The target was a DUF2487 domain-containing protein from Bacillaceae, possibly a single domain of it.

Target sequence: MKWVSQDIAQYIQSKEYIDTAIVPLVPVGLGDKMLQSASMSEFIGILSLGLERQFAGRALLLPSFTYLHTENRQEIEVRLKLWETGLQEEGLPHIFFVTSDQVWIQSKDVLAGTLLWLPSLPLASMDDQQKKMLVNEQVKQLSELFTAKWREEDK

Starting minibinder sequence: SLEKLFALYREMYQIPADAFEYLEENAPGDRELKDQLIGSFKAASKAFARMGEIERRKEAARRQ

Co-folded model of the target and the binder:
């Protein structure tokens, strides 16, 4: 399910089936970092939609958690913990953070949810068919991680 | 073209080295992240192998 009014209306009717949140984490880099951060946003956007399609009956795709690359790290972490707590209280105990931003590797232990970190791939050099093929293979391998993590958390 | 695909594969090859170096400096004991990174690049390699096969089939069809 996606974060649009039609899907949310269905989510409200189907809360017992939707127990997973997918939260994309996207930096905004300015100046000489604009191209890199836009490329990350594109890759994570396509990947997150692929994951939502794969798990549409179980997962809710949230709007991207967006931050300036120059923001204070502790303040960003506090804001994300508020999202995590709110999602858990909503009945979404399985939380997957999807990002290419390597800054989250050092913050992994602050999060209760699962960090899925993938280096941004060079999509600008690919046509649309190549992008789809690459993202589909990434969705397949990440789907195995979702399944494994669900088994761990349901024990 | 295969030339463009090979140039793309070389660009892709440098990303794993930089990512593993970053993990060793910032999360040296994290097996879960290392396994995720390995899985990501195995999936990318599989996609590139399929792209290469498609390009070879296109070339064979043009010669007929």
């Amino acid at each position: 399910m996606k974060w649009v009014s039609q899907d949310i209306a269905q989510y409200i009717q189907s809360k017992e089936y939707i127990d997973t949140a997918i939260v994309p984490l996207v930096p905004v880099g300015l100046g000489d970092k604009m191209l890199q951060s836009a490329s990350m946003s594109e890759f994570i956007g396509i990947l997150s939609l692929g994951l939502e399609r794969q798990f549409a009956g179980r997962a809710l795709l949230l709007p991207s958690f967006t931050y300036l690359h120059t923001e204070n790290r502790q303040e960003i972490e506090v804001r994300l913990k508020l999202w995590e707590t709110g999602l858990q209280e909503e009945g979404l105990p399985h939380i997957f953070f999807v990002t290419s931003d390597q800054v989250w590797i050092q913050s992994k232990d602050v999060l209760a949810g699962t960090l899925l970190w993938l280096p941004s791939l060079p999509l600008a050099s690919m046509d649309d068919q190549q992008k789809k093929m690459l993202v589909n293979e990434q969705v397949k391998q990440l789907s195995e991680l979702f399944t494994a993590k669900w088994r761990e958390e349901d024990k | 073209s295969l030339e463009k695909l090979f140039a793309l594969y070389r660009e892709m090859y440098q990303i794993p080295a930089d990512a593993f170096e970053y993990l060793e400096e910032n999360a040296p004991g994290d097996r879960e992240l290392k396994d995720q990174l390995i899985g990501s690049f195995k999936a990318a390699s599989k996609a590139f192998a399929r792209m290469g096969e498609i390009e070879r089939r296109k070339e064979a069809a043009r010669r007929q």

Every structure and effect described here was predicted by computation, and no binding measurement contributed.

The first variant combined L8->M and A43->V. In the binder's first helix, L8 lay against target P122 and M126, while A43, in the second, sat against target E137, Q138 and Q141. Introducing the pair lowered predicted binding sharply. M8 traded target P122 for S125, and binder M12 also left P122. V43 kept the same neighbours as alanine, so the contacts explained little, though a branched side chain may have crowded the site.

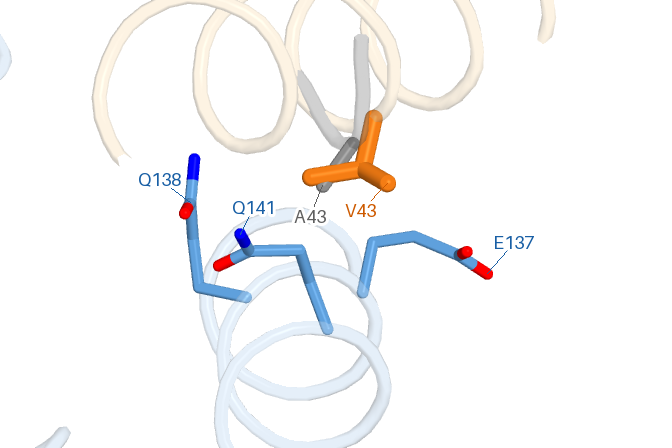
A43->V beside target E137, Q138 and Q141, with the old side chain in gray, the new one in orange and target residues in blue. The close-ups each come from a single predicted structure, whose polar contacts are dashed; a bond that most other predictions lack is treated as absent in the text.

A43->T and A44->H changed adjacent positions in the second helix. A43 nestled against target E137, Q138 and Q141, and A44 only grazed L134 and Q138. The outcome for modelled engagement was a large loss. H44 reached target L121 and L134 and hydrogen-bonded to Q138, but T43 held only E137, and the backbone of binder S40 lost its hydrogen bond to Q138. The extra bulk may have pushed the helix out of place.

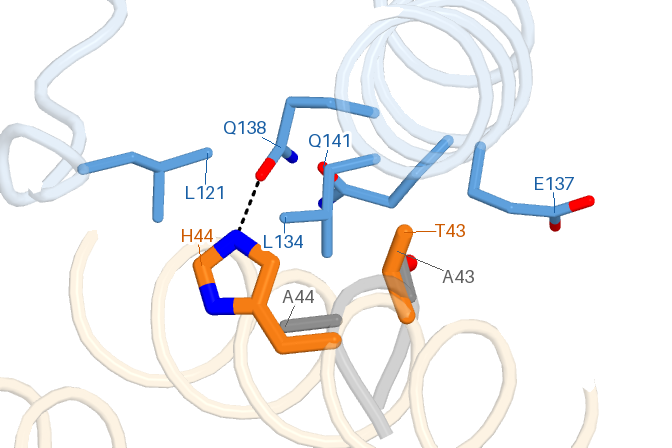
A43->T and A44->H with target L121, L134, E137, Q138 and Q141.

L23->Y came with Q36->N. L23, in the first helix, touched target I105 and W117. Q36, in the second, hydrogen-bonded to the backbone of target strand residues L115 and W117 and lay against L116 and L145. The predicted consequence for complex formation was a loss. Y23 found no lasting partner, and N36 kept only L145. Asparagine is one carbon shorter than glutamine and probably could not reach the strand.

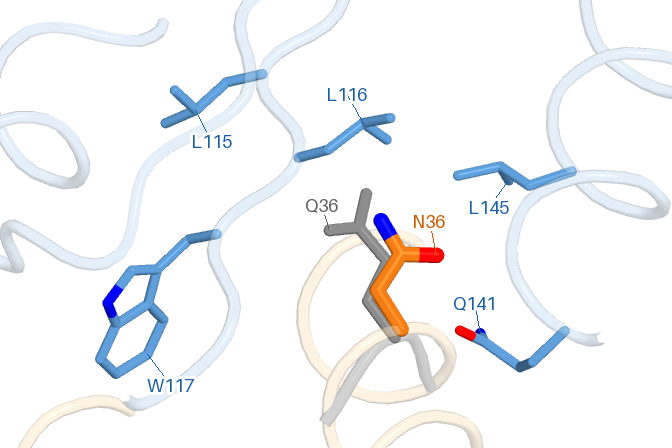
Q36->N with target L115, L116, W117, Q141 and L145.

A44->H was tried again, now with A47->Y one turn further along. A44 skimmed target L134 and Q138, and A47 rested on L134 and E137. With these swaps installed, the design was a poorer binder in the model. H44 touched target L121 and bonded to Q138, while Y47 spread over Q130, M133 and L134 but left E137. Farther off, binder Y22 lost its hydrogen bond to the target Q102 backbone, suggesting that the rings had shifted the whole binder.

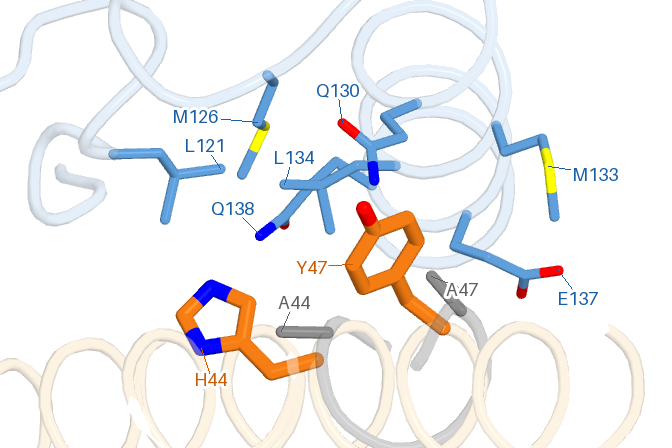
A47->Y and A44->H among target L121, M126, Q130, M133, L134, E137 and Q138.

L33->M and K46->P both fell in the second helix, where L33 contacted target I105 and K108, and K46 leaned on E137. Computed binding worsened greatly. M33 kept target I105 and exchanged K108 for L115 and W117. P46 made no stable contact, and binder R50 lost its salt bridge to target E137. Proline cannot donate a helical backbone hydrogen bond, so distortion of this stretch was a likely cause.

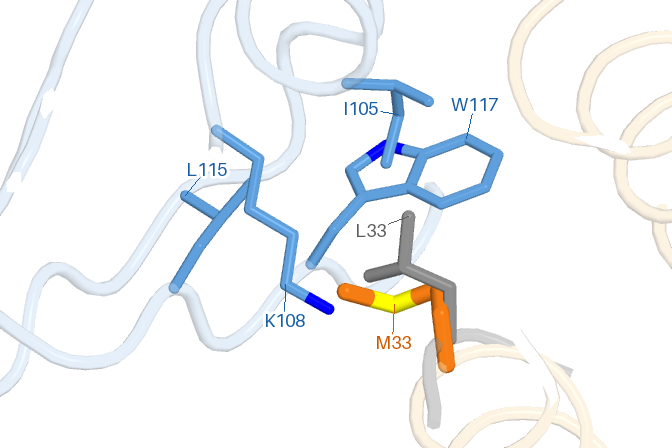
L33->M with target I105, K108, L115 and W117.

The next variant paired A43->L with K46->Q. Both original residues touched target E137, and A43 also met Q138 and Q141. Introducing these swaps cut predicted binding steeply. The complex could not be modelled with confidence, so no new contacts could be read. Leucine may have been too large for position 43, and glutamine removed a positive charge near the acidic E137.

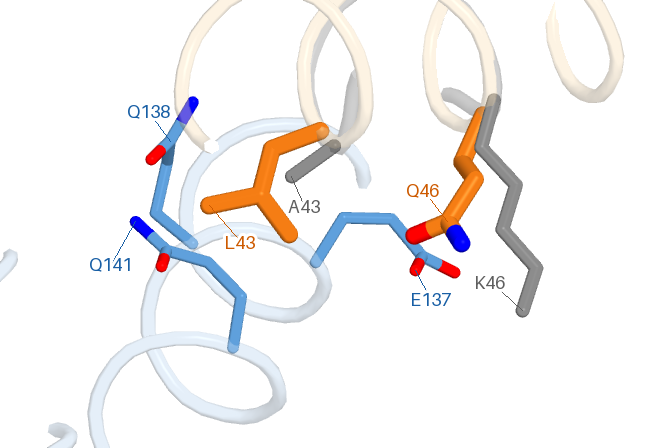
A43->L and K46->Q, laid onto the parent's pose, with target E137, Q138 and Q141.

A44->N was combined with R50->K. A44 made only glancing contact with target L134 and Q138. R50, later in the same helix, formed a salt bridge with target E137 but sat near the like-charged K140. The outcome for predicted engagement was an improvement, and this variant became the parent. N44 lay against L134 and hydrogen-bonded to Q138. K50 kept the bridge, remained near K140 and added contact with target M133. Histidine at 44 had also bonded to Q138, so asparagine's smaller size may have mattered, although the credit could not be divided between the swaps.

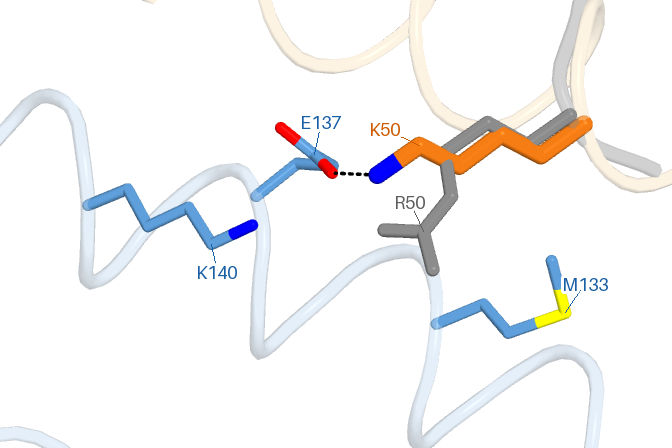
R50->K with target M133, E137 and K140.

S45->T and I54->V were conservative swaps in the second helix. S45 had no regular target partner, and I54 touched target M133. They made essentially no difference to computed complex formation, and the parent was retained. T45 stayed clear of the target, while V54 just brushed Q129 and M133. The contact at this end of the helix seemed to contribute little.

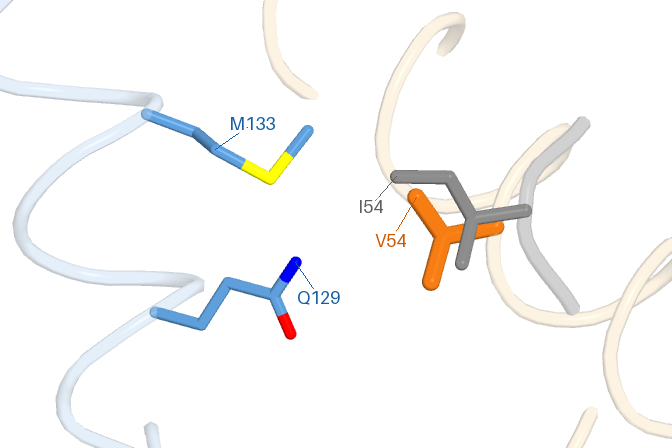
I54->V near target Q129 and M133.

L8->E was tested with L33->I. In this parent, L8 touched target M126, and L33 lay against I105 and K108. With both installed, the design was predicted to be a much weaker binder. E8 had no lasting contact, binder E11 came off target P122, and I33 retained only I105. A carboxylate was probably a poor match for methionine, and isoleucine's earlier branch point may have shortened its reach.

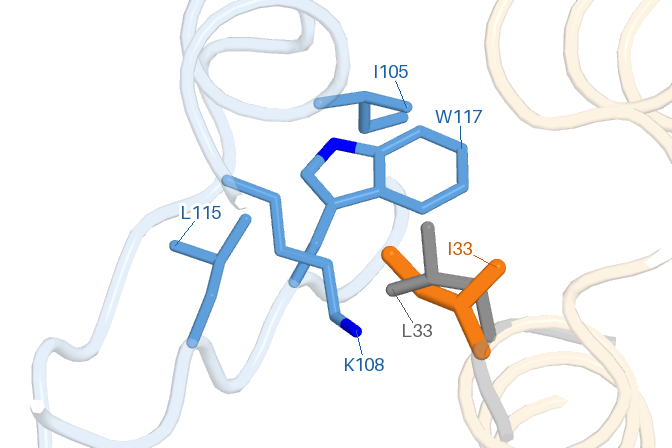
L33->I with target I105, K108, L115 and W117.

Q36->L and A43->S exchanged polar and nonpolar character. Q36 bonded to the backbone of target L115 and W117, and A43 fitted against E137, Q138 and Q141. Modelled binding deteriorated badly, and no reliable placement of the binder emerged. Leucine has no amide to offer the strand, which could account for the result, but a cost from even the small serine at 43 could not be excluded.

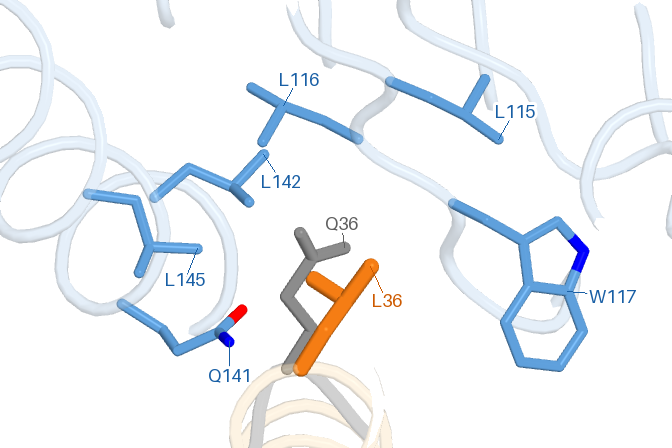
Q36->L with target L115, L116, W117, Q141, L142 and L145.

E11->L and A19->L placed leucines in the first helix, where E11 touched target P122 and A19 touched W117. Introducing them reduced expected binding by a wide margin. Each leucine kept its predecessor's partner, but binder M12 left target P122, I15 left target P119, and N26 lost its hydrogen bond to target Q106. A larger residue against W117 may have levered the helix away.

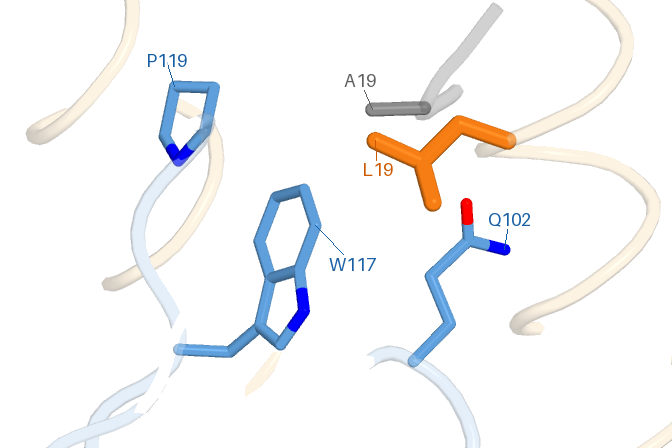
A19->L with target Q102, W117 and P119.

E11->Q came with F48->L. E11 rested on target P122, and F48, in the second helix, had no consistent target contact. The outcome for modelled engagement was little change, so the parent stayed. Q11 kept P122 and added a hydrogen bond to target S125, while L48 remained unengaged. The charge at 11 appeared dispensable, and the new bond brought no evident benefit.

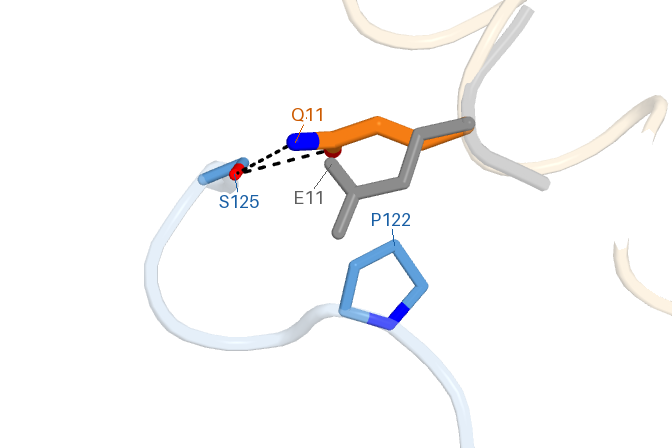
E11->Q with target P122 and S125.

I15->L accompanied another test of Q36->N. I15, in the first helix, lay on target loop residue P119, and Q36 bonded to the backbone of L115 and W117. The consequence for complex formation was a predicted loss. L15 left P119 and merely skimmed target S120. N36 again missed the strand and kept only L145, supporting the idea that glutamine's length mattered, though the change at 15 may have contributed.

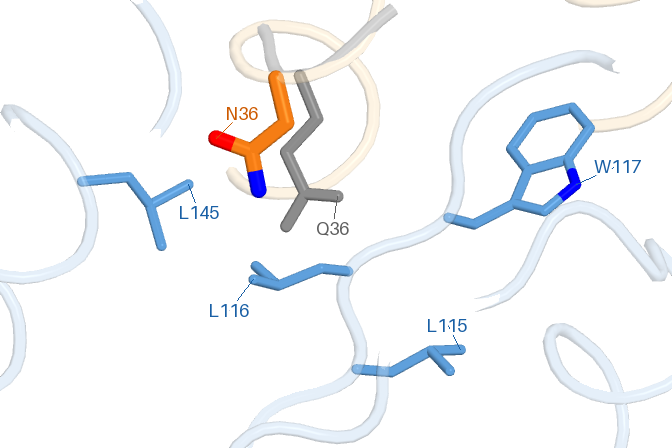
Q36->N with target L115, L116, W117 and L145.

A19->S was paired with the reversion N44->A. A19 touched target W117, while N44 contacted L134 and bonded to Q138. With these in place, the model gave a far inferior binder. S19 only grazed target Q102, W117 and P119. A44 lost the hydrogen bond, and binder M51 lost target L134. Both sites probably loosened, with serine's hydroxyl a poor substitute for a methyl against tryptophan.

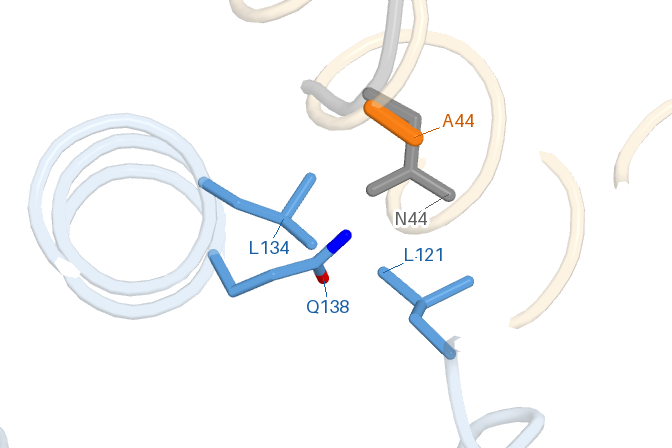
N44->A with target L121, L134 and Q138.

N44->A was then combined with I38->V. N44 engaged target L134 and Q138, whereas I38, earlier in the second helix, had no steady partner on the target. Predicted binding worsened. V38 also stayed out of contact, A44 again gave up the Q138 bond, and binder M51 again left L134. This pointed more directly to the value of N44, although V38 could have altered the binder's own packing.

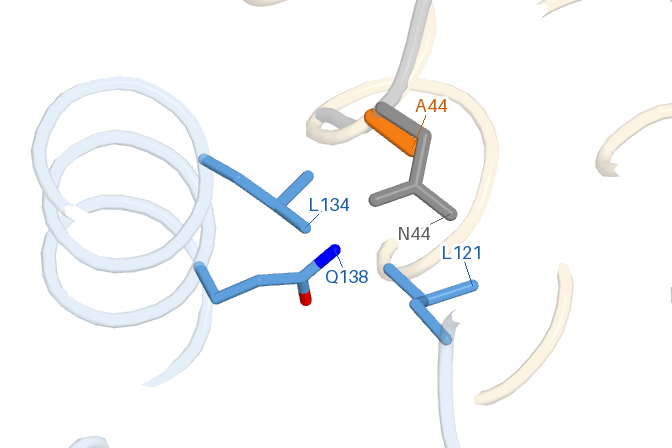
N44->A beside target L121, L134 and Q138.

L23->M and N26->E lay late in the first helix. L23 contacted target I105 and W117, and N26 hydrogen-bonded to Q106. Introducing them lowered computed binding substantially. M23 held only W117, E26 found no stable partner, and binder L33 lost target K108. Giving up both the nonpolar contact with I105 and the neighbouring amide bond probably weakened this edge of the interface.

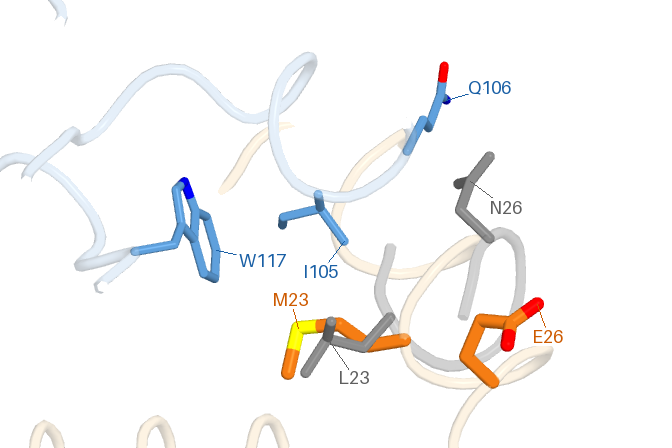
L23->M and N26->E with target I105, Q106 and W117.

M12->R and I15->K put positive charges into the first helix. In the parent, M12 touched target P122 and L134, and I15 touched P119. The outcome for expected engagement was a loss. Neither new residue kept a contact, and binder L8, E11 and A19 lost theirs with target M126, P122 and W117, respectively. This nonpolar surface likely offered nothing to offset the cost of burying charges.

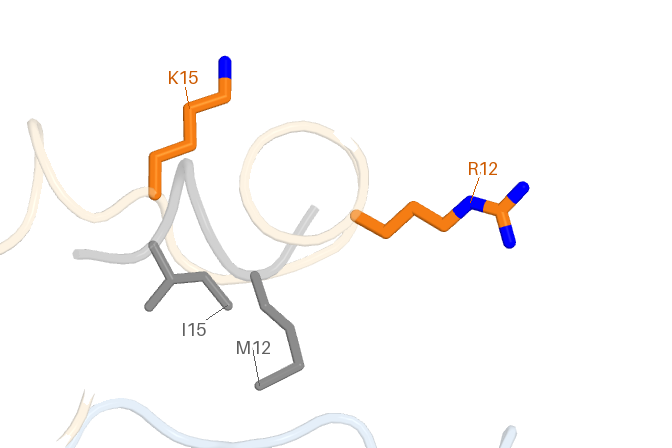
M12->R and I15->K, with the parent laid onto the variant's pose and no target residue near enough to be drawn.

L23->A was tested with A47->K. L23 lay against target I105 and W117, and A47 against L134 and E137. The predicted consequence for complex formation was a severe loss, with no trustworthy binding arrangement to inspect. Alanine presumably left a gap at 23, while lysine may have been too bulky at 47, despite the opposite charge on E137.

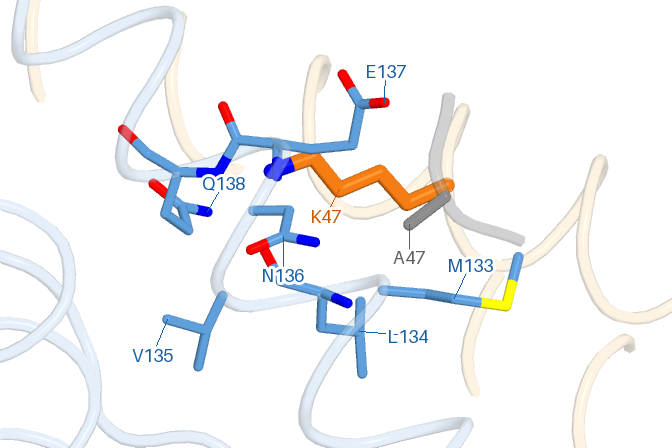
A47->K, laid onto the parent's pose, with target M133, L134, V135, N136, E137 and Q138.

Y13->K and P16->Y altered first-helix residues that had no lasting target contact. With both installed, the design was predicted to be a superior binder, and it became the parent. Y16 settled against target P119, and K13 remained unengaged. Binder I15 gained target L121, while M12 left P122. Aromatic rings often stack well on proline, and removing P16 may have steadied the helix, but neither swap was tested alone.

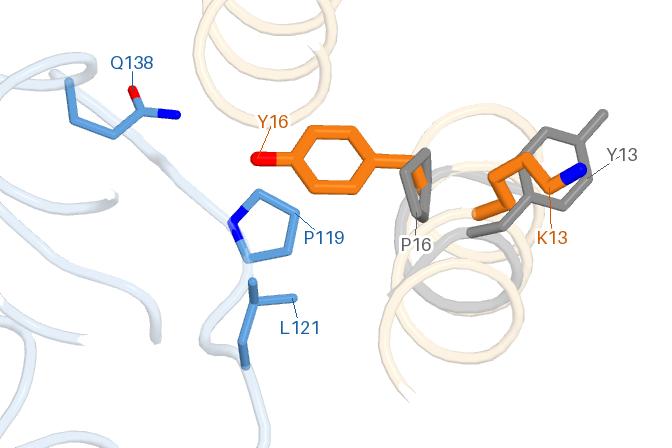
P16->Y and Y13->K with target P119, L121 and Q138.

That variant was the best overall, carrying Y13->K, P16->Y, A44->N and R50->K. Its predicted binding was far better than that of the starting design, and its interface was modelled with confidence.

Final sequence: SLEKLFALYREMKQIYADAFEYLEENAPGDRELKDQLIGSFKANSKAFAKMGEIERRKEAARRQ

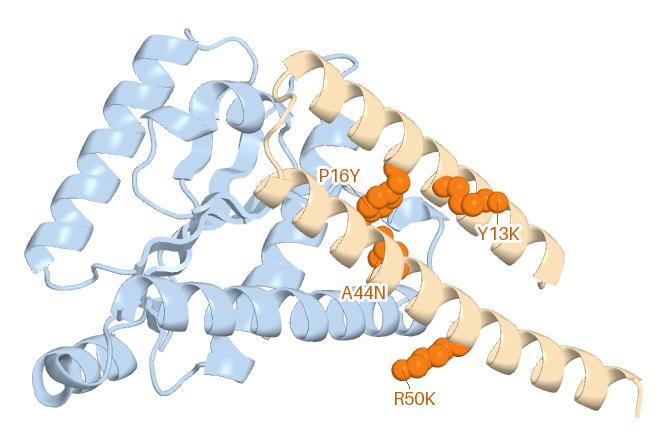
The final complex, with the target in pale blue, the binder in pale orange and side chains that differ from the start as orange spheres.

The predictions favored a binder that covered the target's nonpolar patches and placed amides of the right length beside them. Since swaps came in pairs, the preferences at single positions remain inferences.

In the binder's first helix, they favored M12, I15 and Y16 over target P119 and L121, a small A19 against W117, and L23 against I105, with N26 bonding to Q106. Leucine was also preferred at 8, although it was not among the final contacts. Around target K108, binder D30 and E32 supplied salt bridges that were never varied, and L33 supplied nonpolar contact.

In the second helix, they favored Q36 for reaching the backbone of target L115 and W117, and N44 for bonding to Q138. Alanine suited 43 and 47, where the helix ran close to the target, and every variant that replaced either fared worse. Binder K46 and K50 placed positive charge by target E137, with M51 covering M133 and L134.

Conservative swaps at 11, 45, 48 and 54 were tolerated. The predictions argued against charges at 8, 12 and 15, bulk at 19, 43 and 47, a shorter or nonpolar residue at 36, histidine or alanine at 44, and proline within the second helix.